# Varying an antibody Fv against a DUF2442 protein

The target is a DUF2442 domain-containing protein from Bacteroidota.

Target sequence, whose residues carry no prefix: MNPRVSFVKYKPHHKLIVTFNNNEIKEFDLCKYLDYPVYEPLKDEAFCSKVTVKNGIVQWDDVIDIDPDIVYIESTPVLTHPFHV

Starting Fv, with heavy (H:) and light (L:) chains each numbered sequentially: VH: EVQLVESGGGLVQPGGSLRLSCAASGFTFMFSTFNWVRQAPGKGLEWVGEIWTKAYSYTTHYAESVKGRFTISRDDSKNSLYLQMNSLKTEDTAVYYCARMIILPGNSEDEDLGKDPWGQGTTVTVSS VL: DIVMTQTPLSLSVTPGQPASISCKSSQSVIDVIGDNALNWVLQKPGQSPQRLIYEASNRDSGVPDRFSGSGSGTDFTLKISRVEAEDVGVYYCMQLLSPKTFGQGTKLEIK

Predicted structure:
Amino acid sequence: MNPRVSFVKYKPHHKLIVTFNNNEIKEFDLCKYLDYPVYEPLKDEAFCSKVTVKNGIVQWDDVIDIDPDIVYIESTPVLTHPFHV
Amino acid sequence: EVQLVESGGGLVQPGGSLRLSCAASGFTFMFSTFNWVRQAPGKGLEWVGEIWTKAYSYTTHYAESVKGRFTISRDDSKNSLYLQMNSLKTEDTAVYYCARMIILPGNSEDEDLGKDPWGQGTTVTVSS
Amino acid sequence: DIVMTQTPLSLSVTPGQPASISCKSSQSVIDVIGDNALNWVLQKPGQSPQRLIYEASNRDSGVPDRFSGSGSGTDFTLKISRVEAEDVGVYYCMQLLSPKTFGQGTKLEIK
Repeated sequence: MNPRVSFVKYKPHHKLIVTFNNNEIKEFDLCKYLDYPVYEPLKDEAFCSKVTVKNGIVQWDDVIDIDPDIVYIESTPVLTHPFHV
Repeated sequence: EVQLVESGGGLVQPGGSLRLSCAASGFTFMFSTFNWVRQAPGKGLEWVGEIWTKAYSYTTHYAESVKGRFTISRDDSKNSLYLQMNSLKTEDTAVYYCARMIILPGNSEDEDLGKDPWGQGTTVTVSS
Repeated sequence: DIVMTQTPLSLSVTPGQPASISCKSSQSVIDVIGDNALNWVLQKPGQSPQRLIYEASNRDSGVPDRFSGSGSGTDFTLKISRVEAEDVGVYYCMQLLSPKTFGQGTKLEIK
């Protein structure tokens, strides 16, 4: 029921800018996950920056991905208000 | 095939009204932000306005030149975008394009999600 | 409104020679995440516009590598290293902050 990911963009210091398939744009902070063994390779920012999307899921390879519901729920909005002219 | 097709253009007198439509196919319409852009004869491109998705309460923005006279709407169930033009002026004479314009592109699984398709345009002539 | 100013407004180029188009904005077009909200768009004769470059420097899929974009903030450049006959048309820079605005366009012709 939560939206799935359409685009992901890596930003320095382990941030992801995520556009969901409902066009919401949010920021996901990876820092609190880097201490889990499965995510330890993401400490290397060169590897972390190669993030992509498969089947609406943020992933780096066939082993390292993030639960799409966690990405949606824990991300914070980037564009929370419409711009006025 | 990702496609946008405008319709509803024609000849109208100053002060009149006209409603343009834009039909979309080949992509998920309800998840896209849409724009209207116009081009007067022999002139450059001019942004007219935009409409955002349901996630942003369908918020709209307009160029100052059309604010208060033009209204953008969408019907996600019909994959259709609309431009209601009221109080038309001769300077509104143009080819009108609908377009998707992605604000924050990134890595994606589908190349078509990252594209900015434009329609072929529909001509509006405002003349006495 | 952010004013986008292109120079030159017209170019006539011998095939195989380079072309360069400048685009300057009246204020920064850096978006909320720190990226340039700046596209280059080409309108070929009799055709609808098409995006060439996004975020100032990223080529769209299918755009030849002879096209390159550069710049940041307020000063941007589109370069064509070797102009070909199919490159004729009008080039626009466009900023995507709201309200969106276009430059005046630069008409590229082959002489």

Every structure and effect on binding here is a computed prediction, plausible perhaps, but never measured.

Trial 1. H:Phe31→Leu replaces a CDR-H1 ring that rests against the target's Asn21 and Asn22. Predicted binding is about the same, so the start remains the running best. Leucine touches Asn21 and Asn23, suggesting that this polar loop has no particular need for an aromatic partner.

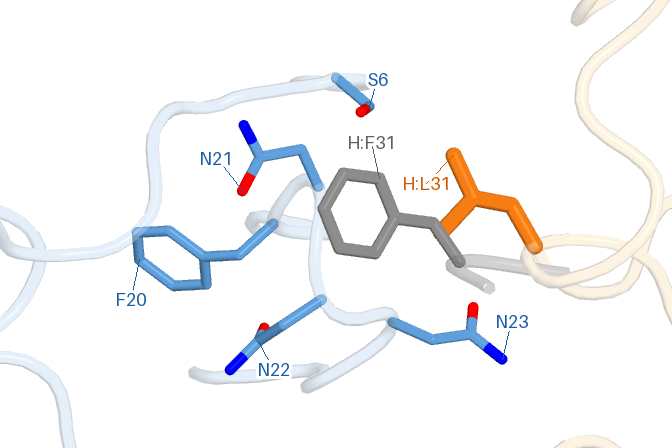
H:Phe31→Leu near target Asn21, Asn22 and Asn23, with the old side chain gray, the new one orange and target residues blue. In every panel, a dashed line is a polar contact in that particular model; some don't hold up in repeat predictions, and the text doesn't count them.

Trial 2. H:Ser108→Leu enlarges a CDR-H3 residue lying against Phe7, on a target strand. Predicted binding is weaker, and serine stays. The variant cannot be placed confidently on the target, so there are no contacts to explain the loss, though crowding is possible.

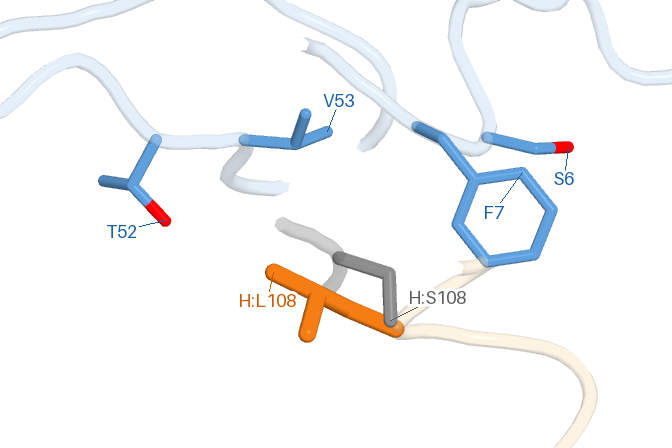
H:Ser108→Leu, overlaid on the earlier pose, near target Ser6 and Phe7.

Trial 3. H:Asn107→Tyr/L:Ser98→Pro changes both CDR3 loops. The asparagine hydrogen-bonds to the backbone of Val51 and pairs backbone to backbone with Val8, while the serine grazes Phe83. The pair weakens predicted binding and is dropped. No reliable pose emerges. Tyrosine may disrupt the asparagine's bonds, or proline may reshape CDR-L3.

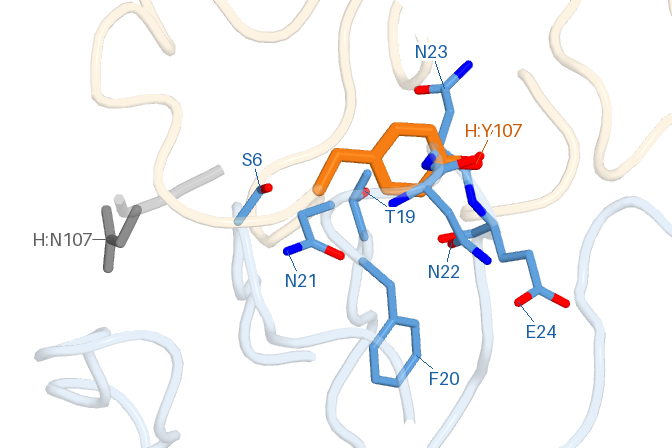
H:Asn107→Tyr, overlaid on the earlier pose, with target Ser6 and Thr19 through Glu24.

Trial 4. H:Phe31→Thr/H:Ser108→Gln alters the residues touching Asn21 and Asn22 at one site and Phe7 at the other. Predicted binding holds level, and neither mutation is kept. Threonine still meets Asn21, glutamine still meets Phe7, and H:Tyr56 gains contact with His81 and Pro82. Both mutations seem tolerated, although opposing effects could cancel.

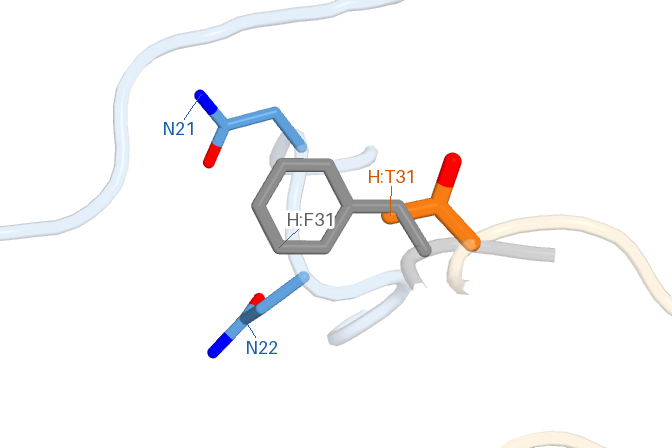
H:Phe31→Thr beside target Asn21 and Asn22.

Trial 5. H:Leu104→Ile moves the branch point of a CDR-H3 side chain that sits against Ile25. Predicted binding is stronger, making this the running best. Isoleucine keeps that hydrophobic contact, while L:Ile33 reaches Val78 and H:Pro105 loses its backbone hydrogen bond to Lys9. Branching nearer the backbone may settle the loop better against the target strand, but the contacts offer no clear explanation.

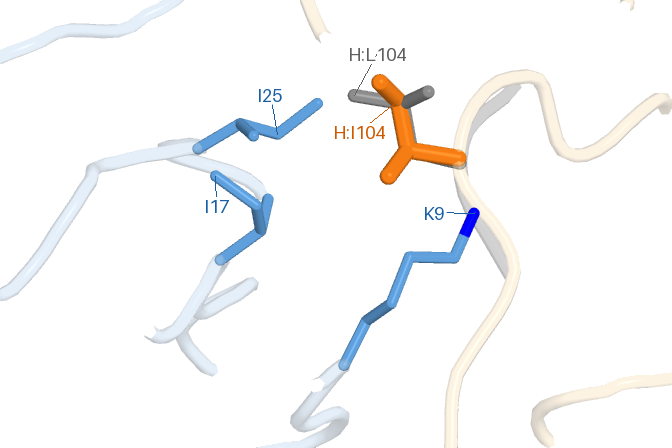
H:Leu104→Ile with target Lys9, Ile17 and Ile25.

Trial 6. H:Ser108→Asn puts an amide where serine touches Phe7. The result is weaker predicted binding, and the mutation is set aside. Asparagine keeps the Phe7 contact, touches Val53 and hydrogen-bonds to the Ser6 backbone, while H:Glu109 trades a bond with Asn55 for one with Val53. Asparagine and leucine both branch earlier than glutamine does, so that shape may fit poorly here.

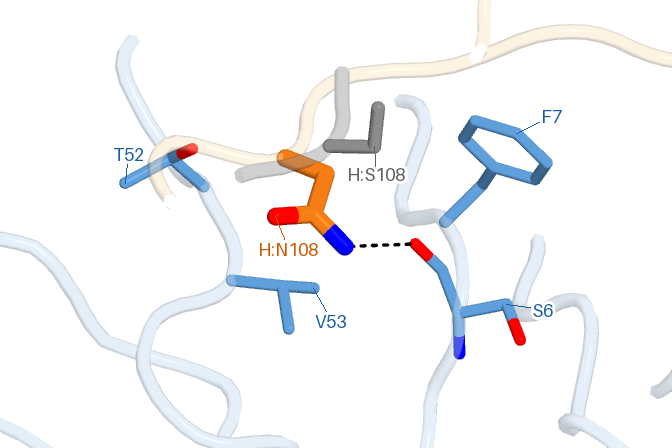
H:Ser108→Asn among target Ser6, Phe7, Thr52 and Val53.

Trial 7. H:Phe31→Ser swaps the ring against Asn21 and Asn22 for a small hydroxyl side chain. Predicted binding strengthens, and serine joins H:Ile104 in the running best. It hydrogen-bonds to the Asn21 backbone, while H:Thr53 bonds to the Asn22 backbone and H:Ala55 touches Asn22. This loop probably favors a hydrogen-bonding partner for Asn21, a role neither leucine nor threonine fills in the models.

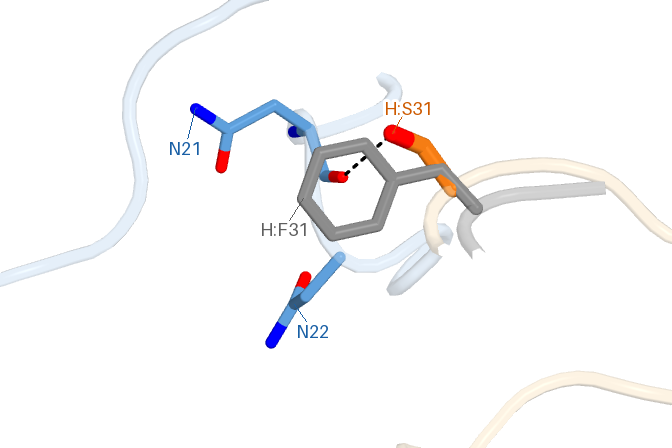
H:Phe31→Ser beside target Asn21 and Asn22.

Trial 8. H:Ser31→Asn replaces the serine now bonded to the Asn21 backbone. There is little change in predicted binding, so serine stays. Asparagine makes the same bond and also touches Asn22, though H:Thr53 and H:Ala55 lose their hold on that residue. The shared bond may be why the two side chains do equally well.

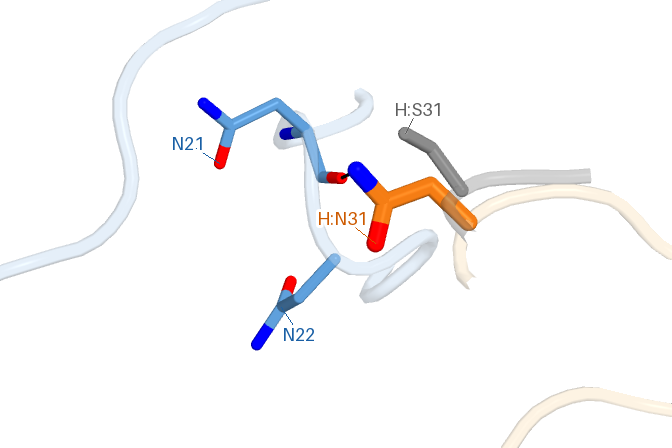
H:Ser31→Asn beside target Asn21 and Asn22.

Trial 9. L:Asp35→Lys reverses the charge of a CDR-L1 residue that forms salt bridges with Lys9 and Lys11. Predicted binding is far weaker, and aspartate is retained. The modelled complex is too uncertain to read, but the likely cause is electrostatic: a positive side chain would replace attraction to both lysines with repulsion.

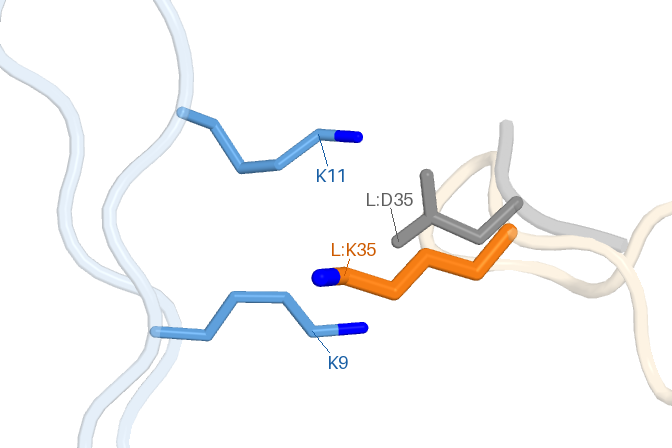
L:Asp35→Lys, overlaid on the earlier pose, with target Lys9 and Lys11.

Trial 10. H:Ser108→Asn again replaces the serine against Phe7, now with H:Ser31 present. This time predicted binding is much weaker, leaving the running best unchanged. Asparagine again bonds to the Ser6 backbone, but H:Thr33, H:Thr53 and H:Ala55 lose contacts with Asn22 or Asn23. Accommodating it may shift the antibody at a cost that new CDR-H3 contacts with Thr52, Pro82 and Phe83 do not repay.

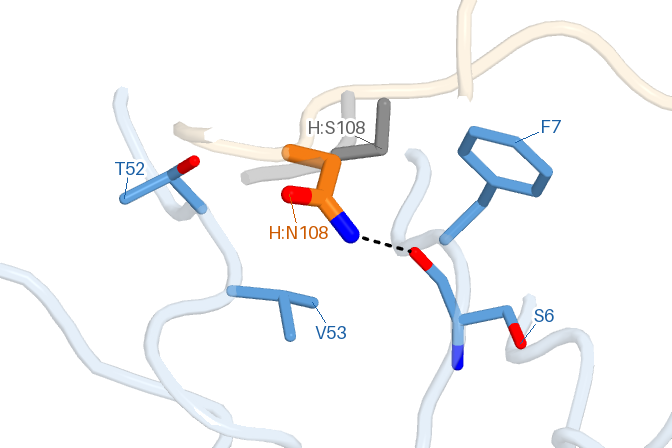
H:Ser108→Asn with target Ser6, Phe7, Thr52 and Val53.

Trial 11. H:Thr33→Val removes the hydroxyl from a CDR-H1 residue that hydrogen-bonds to Asn23. Predicted binding is essentially unchanged, and threonine stays. Valine makes no lasting target contact, and neighboring contacts with Asn21 and Asn22 loosen, while H:Tyr56 picks up Thr80 and His81. The Asn23 bond appears dispensable, or its loss is offset.

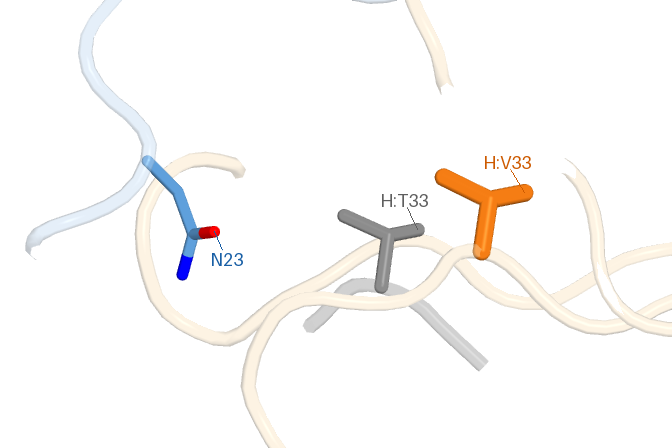
H:Thr33→Val beside target Asn23.

Trial 12. H:Thr33→His/L:Glu55→Tyr replaces both that Asn23 partner and a CDR-L2 glutamate salt-bridged to Lys9. Predicted binding weakens sharply, and both mutations are discarded. No dependable pose is found. Since valine is tolerated at H:33, the lost charge is a reasonable suspect, but histidine's bulk could also be responsible.

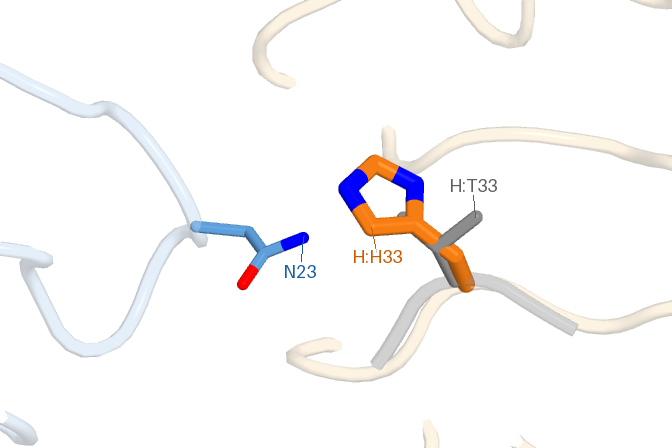
H:Thr33→His, overlaid on the earlier pose, beside target Asn23.

Trial 13. H:Ile103→Val/H:Gly114→Lys changes two CDR-H3 residues, the first without a consistent target contact and the second just brushing Phe7. Predicted binding is far stronger, and the pair enters the running best. Valine and H:Trp52 both meet Val85, the target's last residue, while lysine finds no stable partner on the target. H:Ser108 gains a hydrogen bond to the Ser6 backbone, H:Glu109 switches its bond from Asn55 to Thr52, and H:Leu113 leaves Phe7. The loop may be seated better overall, but neither mutation can be credited alone.

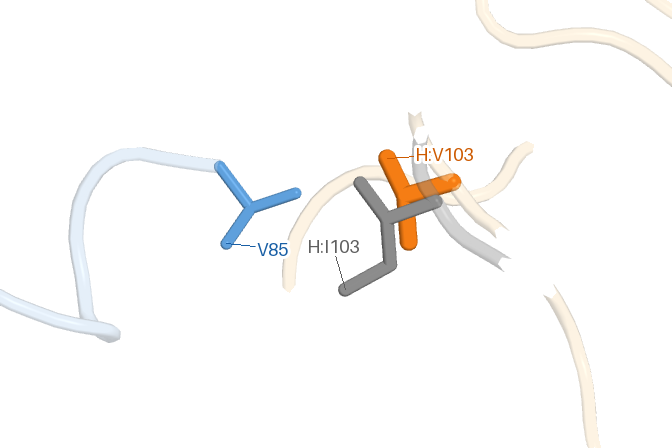
H:Ile103→Val beside target Val85.

Trial 14. H:Tyr56→Phe takes the hydroxyl off a CDR-H2 residue that bonds to the Ile25 backbone and lies against Glu24, Leu79 and Pro82. Predicted binding hardly moves, so tyrosine remains. Phenylalanine touches Asn23 and the stretch from Leu79 to Pro82, and the light chain gains contacts with Phe83 and Val85. This packing may make up for the missing bond and for lost CDR-H2 contacts with Asn22 and Val85.

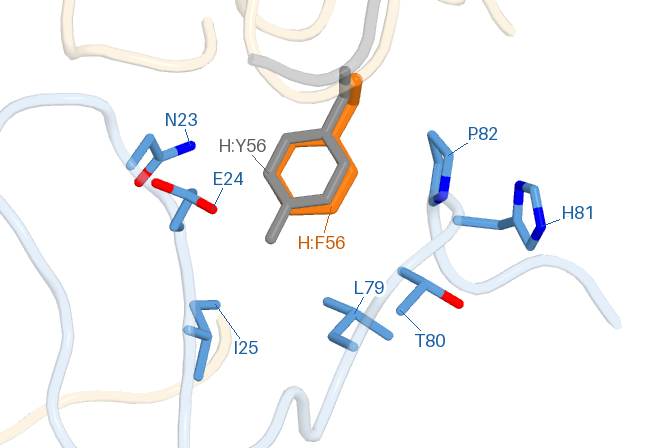
H:Tyr56→Phe with target Asn23 through Ile25 and Leu79 through Pro82.

Trial 15. H:Val103→Phe puts a large ring in place of the valine touching Val85. Predicted binding is comparable, and valine is kept. Phenylalanine only skims Leu79, suggesting that direct contact between this position and Val85 is not essential. H:Ser31 also loses its bond to Asn21, so that bond may matter less in this setting.

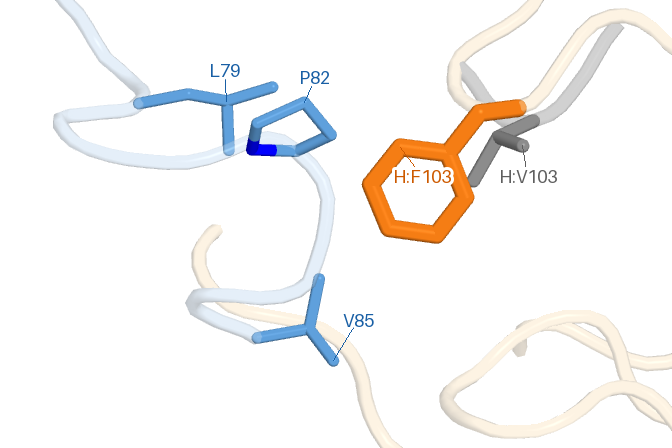
H:Val103→Phe with target Leu79, Pro82 and Val85.

The best design overall comes from trial 13 and carries H:Phe31→Ser/H:Ile103→Val/H:Leu104→Ile/H:Gly114→Lys. Its predicted binding is far stronger than the start's, and its interface is modelled with confidence.

Final sequence: VH: EVQLVESGGGLVQPGGSLRLSCAASGFTFMSSTFNWVRQAPGKGLEWVGEIWTKAYSYTTHYAESVKGRFTISRDDSKNSLYLQMNSLKTEDTAVYYCARMIVIPGNSEDEDLKKDPWGQGTTVTVSS VL: DIVMTQTPLSLSVTPGQPASISCKSSQSVIDVIGDNALNWVLQKPGQSPQRLIYEASNRDSGVPDRFSGSGSGTDFTLKISRVEAEDVGVYYCMQLLSPKTFGQGTKLEIK

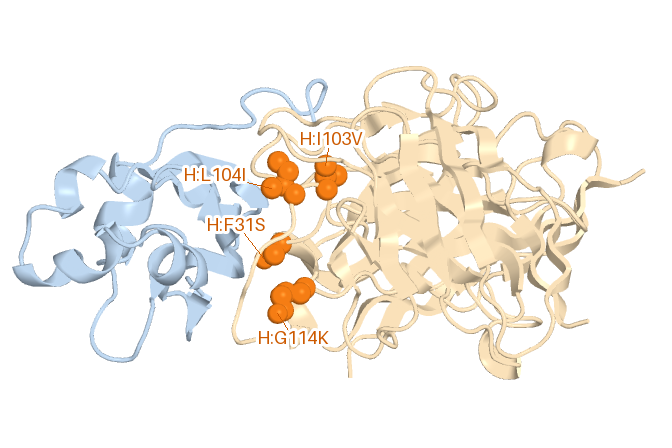
The final complex, with the target pale blue, the binder pale orange and side chains that differ from the start as orange spheres.

Against this target, the predictions favor acidic side chains facing Lys9 and Lys11, most clearly L:Asp35 and probably L:Glu55. Along the target's strands, they favor isoleucine at H:104 against Ile25 and a small serine at H:108 beside Phe7, flanked by the hydrogen bonds of H:Asn107 and H:Glu109. H:Val103 and H:Lys114 are favored as a pair, though phenylalanine also serves at H:103. The Asn21 loop is best matched by serine or asparagine at H:31. The target's tail, around Leu79 and Pro82, rests against aromatic rings: H:Trp52, which no trial varies, and either tyrosine or phenylalanine at H:56.

The predictions argue against a positive charge at L:35 and against leucine or asparagine at H:108, even though asparagine adds a hydrogen bond there. They also disfavor the pairs H:Asn107→Tyr/L:Ser98→Pro and H:Thr33→His/L:Glu55→Tyr.